# Fitting an antibody to a Nocardia polyketide cyclase/dehydrase

How do you grip a surface that mixes charged side chains with small, nonpolar ones? Polar groups need partners that repay the loss of water, while alanines offer little to hold. That is the problem at this site on a Nocardia polyketide cyclase/dehydrase, where helices adjoin a set of strands.

The target sequence: MKTYDLTAETTIDRPAAHVWEIVADYANDSAWRTGVVAMSAEPPGLAVPGTRTAEELRFAGRTWRNLGEVGTVEPGVRLTWRTVSGADAAGARTVCATAPGRCLVRLELRLTPHGLERAVGPLLAYMLRRNLIRDLAALRALAEPGHV

The starting antibody Fv: VH: EVQLQQSGPELVQPGASVKISCKTSGYTSTIIAFHWVKQSHGKSLEWIGGIQSSSGRASYKQSFKDKATLTVDKSSSTAYMELNSLTSEDSAVYYCATTNRYYWGQGTLVTVSA VL: DILLTQSPAILSVSPGERVSFSCRASQSVVIKLHWFQQRINGSPRLLIEYISKLKSGIPSRFSGSGSGTDFTLTINSVESEDIADYYCQQTKSSPYTFGSGTKLEIK

In silico complex, binder last:
């Protein structure tokens, strides 16, 4: 089975705790992730181990309906996640303090295409990598006040 | 596209109950929470509570916990709000809205006559 | 409960003018601040979610800004169809709350 491992990073000039409150709350995803039409999480709020997510994503000309589960959570630092139905994917979100008002954010995504998507797997991976970069740029703009 | 159709206006006596329906049509997502909002004449919007369609789990503003009961019929994509023990203070327009506040019903006027 | 204070209660402006609506929260709502328009006899209509994300189909003359506790909705050139009440809402913590609203009047 072919998998695609994708990673993107950015720095954000805000405290890590502030950025964690944005990225660890899955309901916020529609504000910064490309193509997310709807996202919910149970329980709501900051993710905990076992948080269940439901996502509707417009991507590659399709609507993807993904159910997920948060795995491990190191509060303020890192969480892992995986899909339980829909696309076959897993990943992590990491926020690492680099200075009192600055942090590094890393998004990790593993995609395993199945069926007909296997034929276009490299294209899907390329498009997702572009989206990760775009998502981090949107997150930075959302987290940092006042850029004109 | 997605539309929310609420049941029609209600004129009721004090002490009665009403059950307002909110039916979605054109819905293409499996993710839906219904939220209910009260608006008294000339006043701001007040959140009553919300219900997740998938789990049926409801949450309420404290002042409405004994006034409102939220339910959902998942097979028909219809949410319900029952208001009990009505008084003149319950006279208002009641709205339903879906996930992320994108879609709103047309409102249901409830009038409690003395 | 998080209190949202909108000011002023009424804005009266001429067509083409720039207008701004203020919303202040009693505590941080992080990014969970949304703006609605309600025309007379109409349902609320989402304009902006998460401080500044313009809802698809909303004219580009609308914009939102702010952070934490202080938020602004702006119409950069008011049109007559913008006559309405405007509300902010927070969804950071239950119970979700709305501001008291600002009425926009033209002329």
């Amino acid at each position: 089975m072919k998998t695609y491992d994708l990673t993107a990073e950015t720095t954000i000039d805000r405290p890590a705790a502030h950025v964690w409150e944005i990225v660890a709350d899955y309901a916020n995803d529609s504000a910064w992730r490309t193509g997310v039409v709807a996202m919910s999480a149970e329980p709501p709020g900051l993710a905990v181990p076992g948080t269940r997510t439901a996502e509707e994503l417009r991507f590659a000309g399709r609507t993807w309906r993904n159910l997920g589960e948060v795995g491990t959570v190191e509060p303020g630092v890192r969480l892992t996640w995986r899909t339980v139905s829909g696309a076959d994917a897993a990943g992590a979100r990491t926020v690492c303090a680099t200075a009192p008002g600055r942090c590094l954010v890393r998004l990790e995504l593993r995609l395993t295409p199945h069926g007909l998507e296997r034929a276009v797997g490299p294209l899907l991976a390329y498009m997702l990598r572009r989206n990760l970069i775009r998502d981090l740029a949107a997150l930075r703009a959302l987290a940092e006040p006042g850029h004109v | 596209e997605v539309q929310l159709q609420q049941s029609g206006p209600e004129l009721v006596q004090p002490g009665a109950s009403v059950k307002i329906s909110c039916k979605t049509s054109g819905y293409t997502s499996t993710i839906i929470a219904f939220h209910w909002v009260k608006q008294s004449h000339g006043k701001s919007l007040e959140w009553i509570g919300g219900i997740q369609s998938s789990s049926g789990r409801a949450s309420y503003k404290q002042s409405f916990k004994d006034k409102a009961t939220l339910t959902v019929d998942k097979s028909s994509s219809t949410a319900y709000m029952e208001l009990n023990s009505l008084t003149s203070e319950d006279s208002a327009v009641y709205y339903c809205a879906t996930t992320n506040r994108y879609y709103w019903g047309q409102g249901t006027l409830v009038t409690v006559s003395a | 409960d998080i209190l949202l204070t909108q000011s002023p209660a009424i804005l009266s402006v001429s067509p083409g003018e720039r207008v701004s609506f203020s919303c202040r929260a009693s505590q941080s709502v992080v990014i969970k601040l949304h703006w609605f328009q309600q025309r007379i006899n109409g349902s609320p209509r989402l304009l902006i979610e998460y401080i500044s994300k313009l809802k698809s189909g909303i004219p580009s003359r609308f914009s939102g800004s702010g952070s934490g506790t202080d938020f602004t909705l702006t119409i950069n050139s008011v049109e007559s169809e913008d006559i309405a009440d405007y509300y902010c809402q927070q969804t950071k913590s239950s119970p979700y709350t709305f501001g008291s609203g600002t009425k926009l009047e033209i002329k």

Numbering runs sequentially along each chain. Initially, the light chain faces the helices around target Asp25, Asn28 and Ser30, and the heavy chain faces the strands around target Ala38, Glu42 and Ala54. Every structure and change in binding here is computed, and none is measured.

## 1. Heavy-chain I32F + Q52F

With both substitutions, predicted affinity holds steady. In CDR-H1, Ile32 has no stable contact, whereas Phe32 rests on target Ser40 and Ala54. In CDR-H2, Gln52 only grazes target Glu42, whereas Phe52 covers Ala41, Glu42 and Pro44. The pose shifts, however, and heavy-chain Ser29 and Ile31 lose contacts, perhaps cancelling the gain. We keep the starting design.

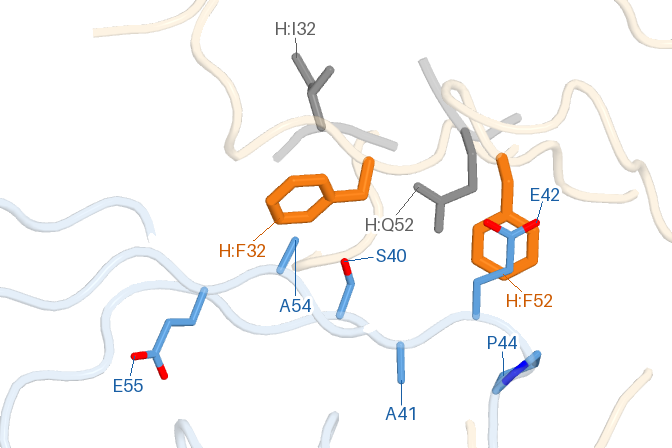
Heavy-chain I32F + Q52F near target Ser40, Glu42 and Ala54, with old side chains gray, new ones orange and target residues blue. Here and below, any dashes link polar atoms that lie close in one sampled model; the text counts only contacts that most of the models share.

## 2. Heavy-chain T30S + light-chain K32N

Predicted affinity falls sharply. Light-chain Lys32, in CDR-L1, forms a salt bridge with target Asp25 and a hydrogen bond with Asn28. The shorter asparagine keeps neither, and the pose changes. Heavy-chain position 30, in CDR-H1, is marginal before and after, so the lysine's loss is the likelier cause, though this pair cannot prove it.

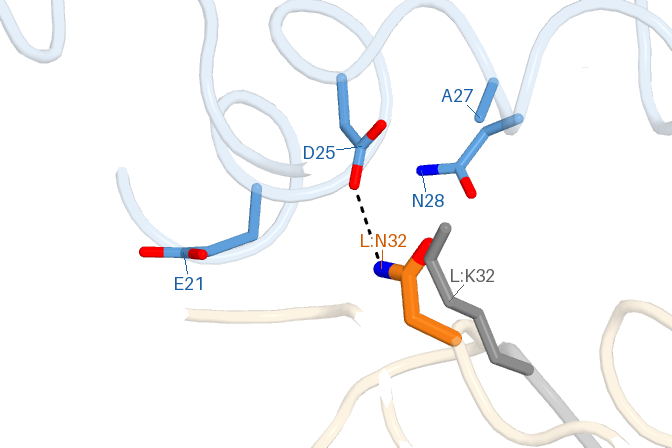
Light-chain K32N beside target Asp25 and Asn28.

## 3. Heavy-chain Q52F

On its own, this substitution lowers predicted affinity. The ring lies against target Glu42, but the pose shifts again. Heavy-chain Ser29 loses its hydrogen bond to target Glu56, and heavy-chain Ile31 leaves target Ala38 and Ala54. The new packing apparently fails to cover that cost.

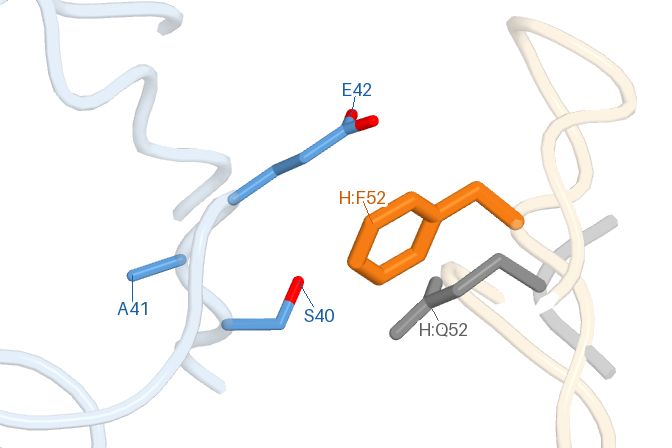
Heavy-chain Q52F beside target Ser40, Ala41 and Glu42.

## 4. Light-chain K53A

Here predicted affinity falls steeply. Lys53, in CDR-L2, donates a hydrogen bond to the backbone of target Ser30, which alanine's methyl group cannot do. The antibody shifts and exchanges several heavy-chain contacts, suggesting that this lysine helps position the whole interface.

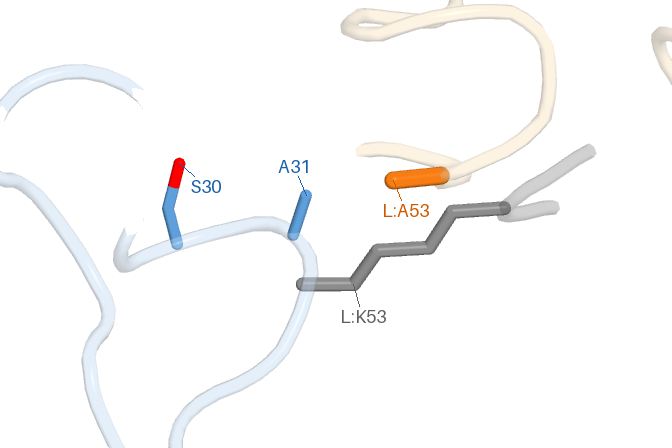
Light-chain K53A near target Ser30 and Ala31.

## 5. Light-chain K32L

The result is a large fall in predicted affinity. Leucine can replace neither the salt bridge to target Asp25 nor the hydrogen bond to Asn28. No reliable pose emerges, so we can only infer that a hydrocarbon suits these polar partners poorly.

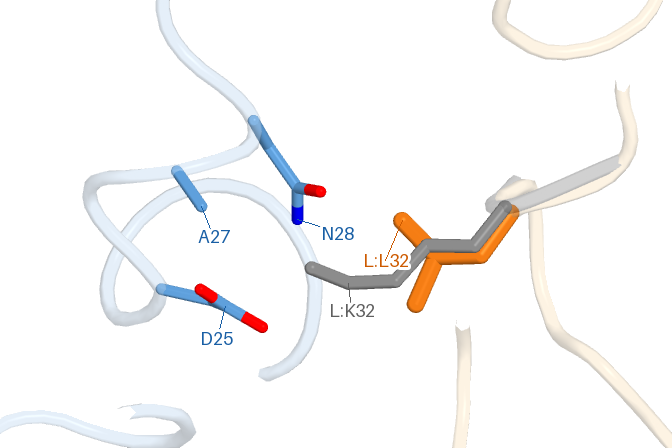
Light-chain K32L, laid onto the earlier pose, near target Asp25 and Asn28.

## 6. Light-chain I31L + K53W

For this candidate, predicted affinity falls a long way. Ile31, in CDR-L1, nestles against target Ile22, Asn28 and Leu142, and leucine branches differently. Tryptophan, meanwhile, removes the amine that bonds to target Ser30. Without a trustworthy pose we cannot separate the two, although losing Lys53 has already proved costly in the predictions.

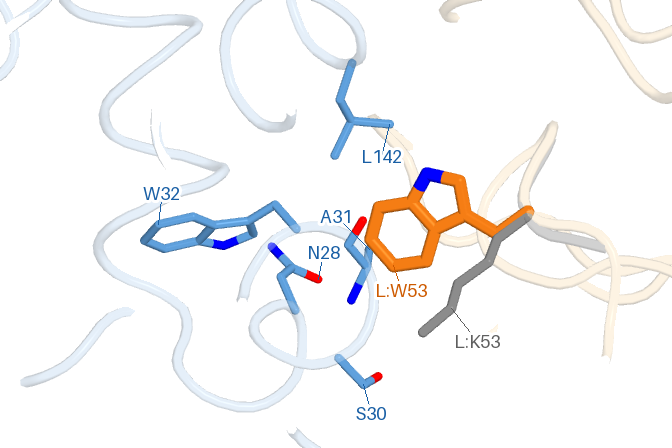
Light-chain K53W, laid onto the earlier pose, near target Ser30, Ala31 and Trp32.

## 7. Heavy-chain Q52F + light-chain K32Q

Predicted affinity rises, and this becomes the best design so far. Light-chain Gln32 replaces the salt bridge with a hydrogen bond to target Asp25 and leans on Asn28. Heavy-chain Phe52 spreads over target Ser40, Ala41 and Glu42. As the pose shifts, heavy-chain Ile32 takes over target Ala38 and Ala54 from its neighbor Ile31.

Since Q52F alone does worse, the gain presumably needs the glutamine, by itself or in combination. Compare lysine and glutamine with asparagine and leucine: light-chain position 32 seems to need reach and a hydrogen-bond donor, with charge optional.

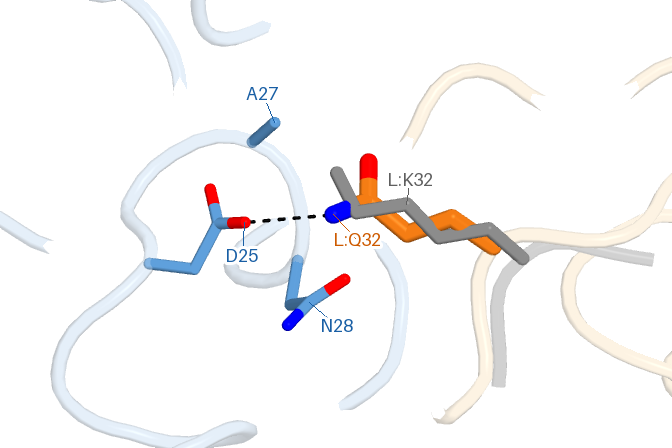
Light-chain K32Q beside target Asp25 and Asn28.

## 8. Heavy-chain R57K

Predicted affinity is essentially unchanged. At this CDR-H2 position, both arginine and lysine lie against target Glu42 and form a salt bridge with it. Either long cation apparently serves, and we keep arginine.

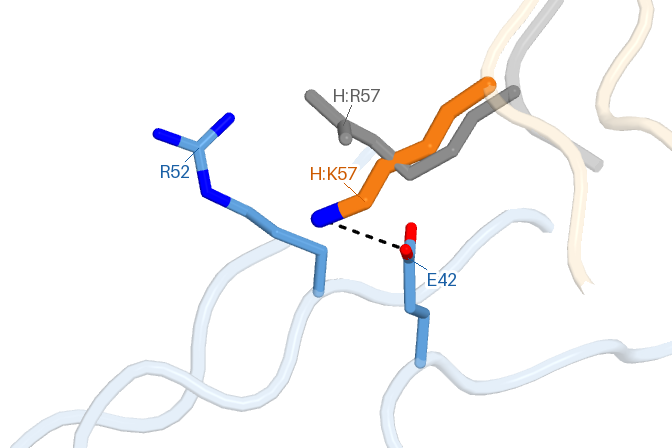
Heavy-chain R57K near target Glu42 and Arg52.

## 9. Heavy-chain T30A + light-chain Y50E

Together these bring a severe fall in predicted affinity. Heavy-chain Thr30 only rests on target Glu56. Light-chain Tyr50, in CDR-L2, does much more, covering target Asn28 and Ala31 while hydrogen-bonding to Ser30 and the Ala27 backbone. Glutamate lacks both ring and donor, making it the stronger suspect, but there is no dependable pose to check.

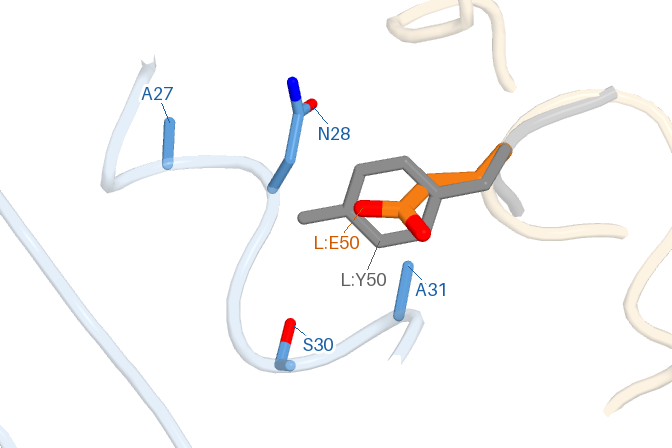
Light-chain Y50E, laid onto the earlier pose, near target Ala27, Asn28, Ser30 and Ala31.

## 10. Heavy-chain T30S

This leaves predicted affinity about level. Without threonine's methyl group, packing against target Glu56 fades to a glancing contact with Glu56 and Arg65. That methyl seems to matter little, which strengthens the case against K32N in candidate 2. Threonine stays.

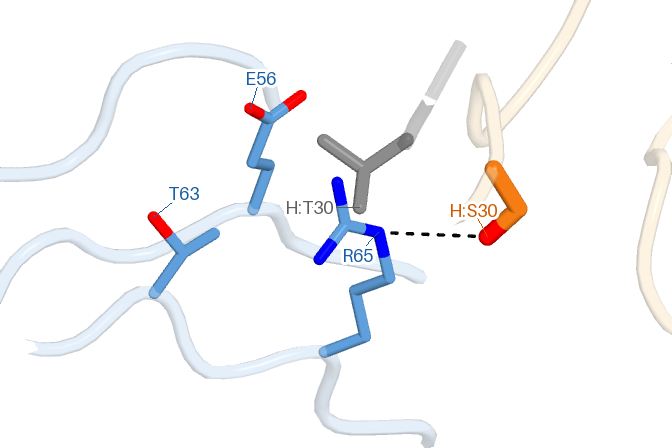
Heavy-chain T30S near target Glu56 and Arg65.

## 11. Heavy-chain Y27Q + N100Q

Predicted affinity falls. Position 27, in CDR-H1, only brushes target Arg58 either way. Asn100, in CDR-H3, hydrogen-bonds to the backbone of target Val37, while the longer glutamine bonds instead to target Ser30 and the Met39 backbone. Both touch Ala38. The original geometry may be preferable, but these contacts do not clearly explain the loss.

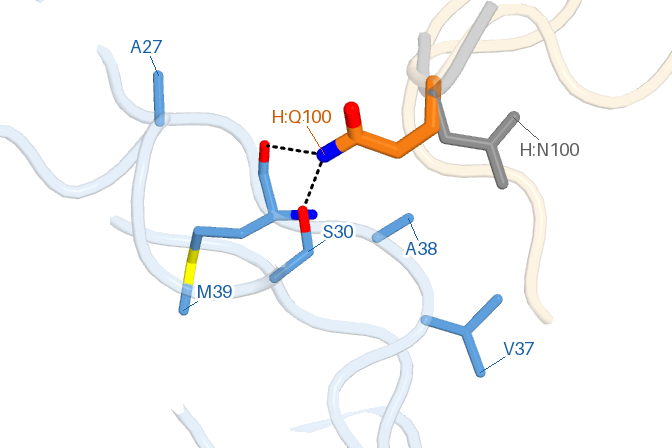
Heavy-chain N100Q near target Ser30, Val37, Ala38 and Met39.

## 12. Light-chain S94E + Y96N

With this pair, predicted affinity rises, and we carry both forward. The CDR-L3 contacts hardly explain why: Glu94 gains a faint touch on target Pro44, and Asn96 gives up tyrosine's. Elsewhere, heavy-chain Ser55 now hydrogen-bonds to target Glu42 and light-chain Gln32 to target Asn28, although light-chain Ile31 slips off target Leu142. The benefit may be indirect, and neither substitution can claim it alone.

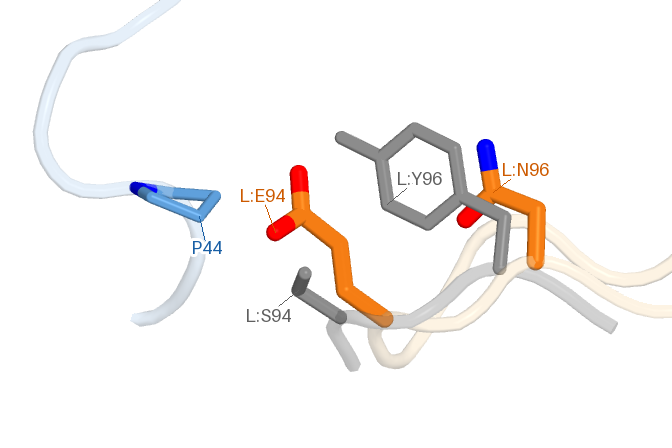
Light-chain S94E + Y96N near target Pro44.

## 13. Heavy-chain T30S

In this new background, predicted affinity barely moves. Serine hydrogen-bonds to target Arg65, which threonine only skims. An exposed bond competes with water and may be worth little, so we retain threonine.

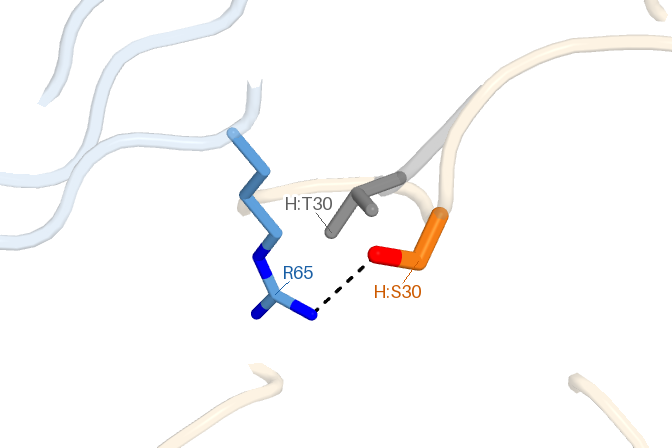
Heavy-chain T30S beside target Arg65.

## 14. Heavy-chain S54Y

Predicted affinity rises with this single substitution, giving a new best design so far. Ser54, in CDR-H2, makes no lasting contact, but tyrosine reaches target Ala54 and Leu67. Its ring plausibly shields this nonpolar patch from water, and it does so without displacing other contacts.

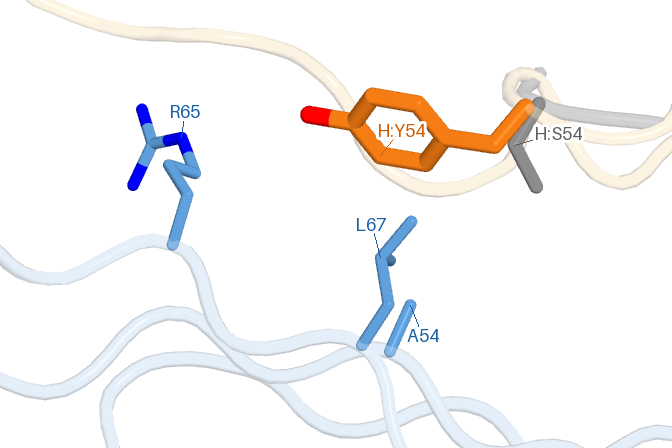
Heavy-chain S54Y near target Ala54, Arg65 and Leu67.

## 15. Heavy-chain T99H

This time predicted affinity falls. Thr99, in CDR-H3, sits lightly beside target Ala38, Met39 and Ser40. Histidine presses against Ala38, but two hydrogen bonds disappear: heavy-chain Asn100 to the target Val37 backbone, and the heavy-chain Thr30 backbone to target Arg65. The ring may be too bulky here.

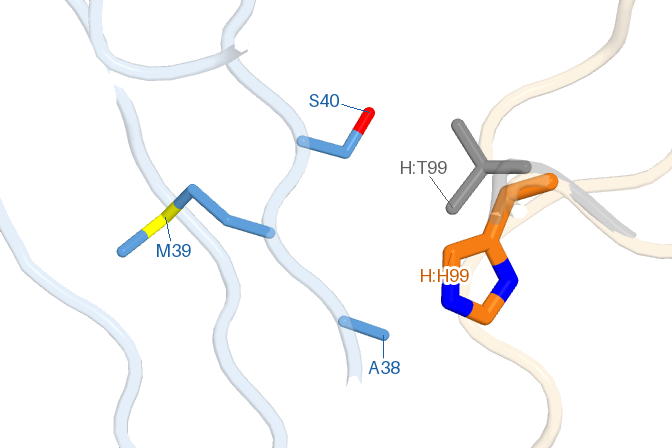
Heavy-chain T99H beside target Ala38, Met39 and Ser40.

## 16. Heavy-chain T30W + light-chain S52T

Predicted affinity stays much the same. Heavy-chain Thr30 contacts target Arg65, while tryptophan spans Ala54, Glu55, Glu56, Arg65 and Leu67 without the backbone hydrogen bond. Light-chain position 52, in CDR-L2, loses a faint touch on target His147. Covering charged groups may offset the extra packing, and neither substitution is kept.

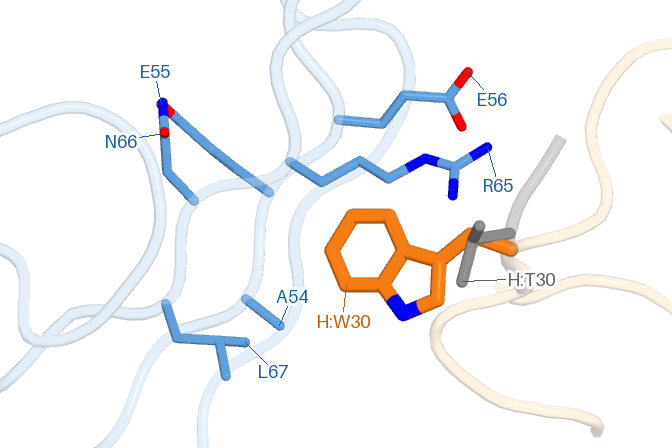
Heavy-chain T30W near target Ala54, Glu56, Arg65 and Leu67.

## 17. Heavy-chain I32V + F52H

There is no clear change in predicted affinity. Valine keeps isoleucine's hold on target Ala38 and Ala54, trading Met39 for Ser40 and Glu55. Histidine lies on target Glu42 where phenylalanine lies on Ser40. Similar shapes seem to do similar work, and the best design so far stands.

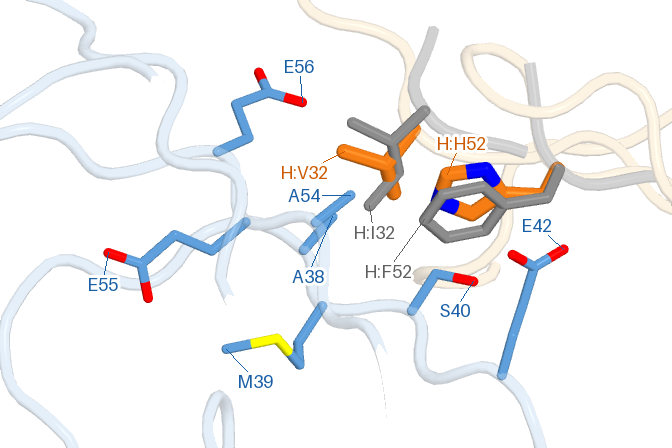
Heavy-chain I32V + F52H near target Ala38, Ser40, Glu42 and Ala54.

## What this target wants

The overall best is candidate 14, carrying heavy-chain Q52F + S54Y and light-chain K32Q + S94E + Y96N. Its predicted affinity is far above the starting design's, and its interface is modelled with confidence.

Its sequence: VH: EVQLQQSGPELVQPGASVKISCKTSGYTSTIIAFHWVKQSHGKSLEWIGGIFSYSGRASYKQSFKDKATLTVDKSSSTAYMELNSLTSEDSAVYYCATTNRYYWGQGTLVTVSA VL: DILLTQSPAILSVSPGERVSFSCRASQSVVIQLHWFQQRINGSPRLLIEYISKLKSGIPSRFSGSGSGTDFTLTINSVESEDIADYYCQQTKSEPNTFGSGTKLEIK

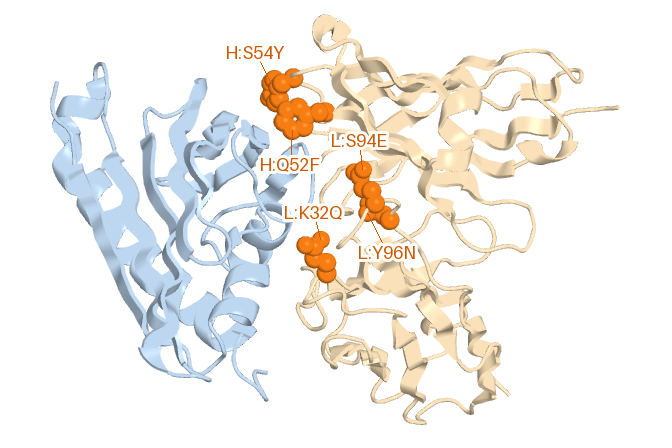
The final complex, with the target pale blue, the antibody pale orange and side chains that differ from the start as orange spheres.

Against the helices, the predictions favor a long polar donor at light-chain position 32, facing target Asp25 and Asn28. They favor keeping light-chain Lys53 for the target Ser30 backbone and, on evidence from paired substitutions, light-chain Tyr50 and Ile31.

Against the strands, they favor heavy-chain Tyr54 over target Ala54 and Leu67, a branched hydrophobe at heavy-chain 32, and a cation at heavy-chain 57 near target Glu42. Heavy-chain Asn100 appears worth keeping for the target Val37 backbone, and heavy-chain 30 is fairly tolerant. Heavy-chain Phe52 earns its place only in combination, and light-chain Glu94 and Asn96 are supported only as a pair.

The predictions argue against short or nonpolar side chains at light-chain 32, removing the amine at light-chain 53, and bulk at heavy-chain 99. Added packing looks most useful where it covers nonpolar surface and leaves existing hydrogen bonds intact.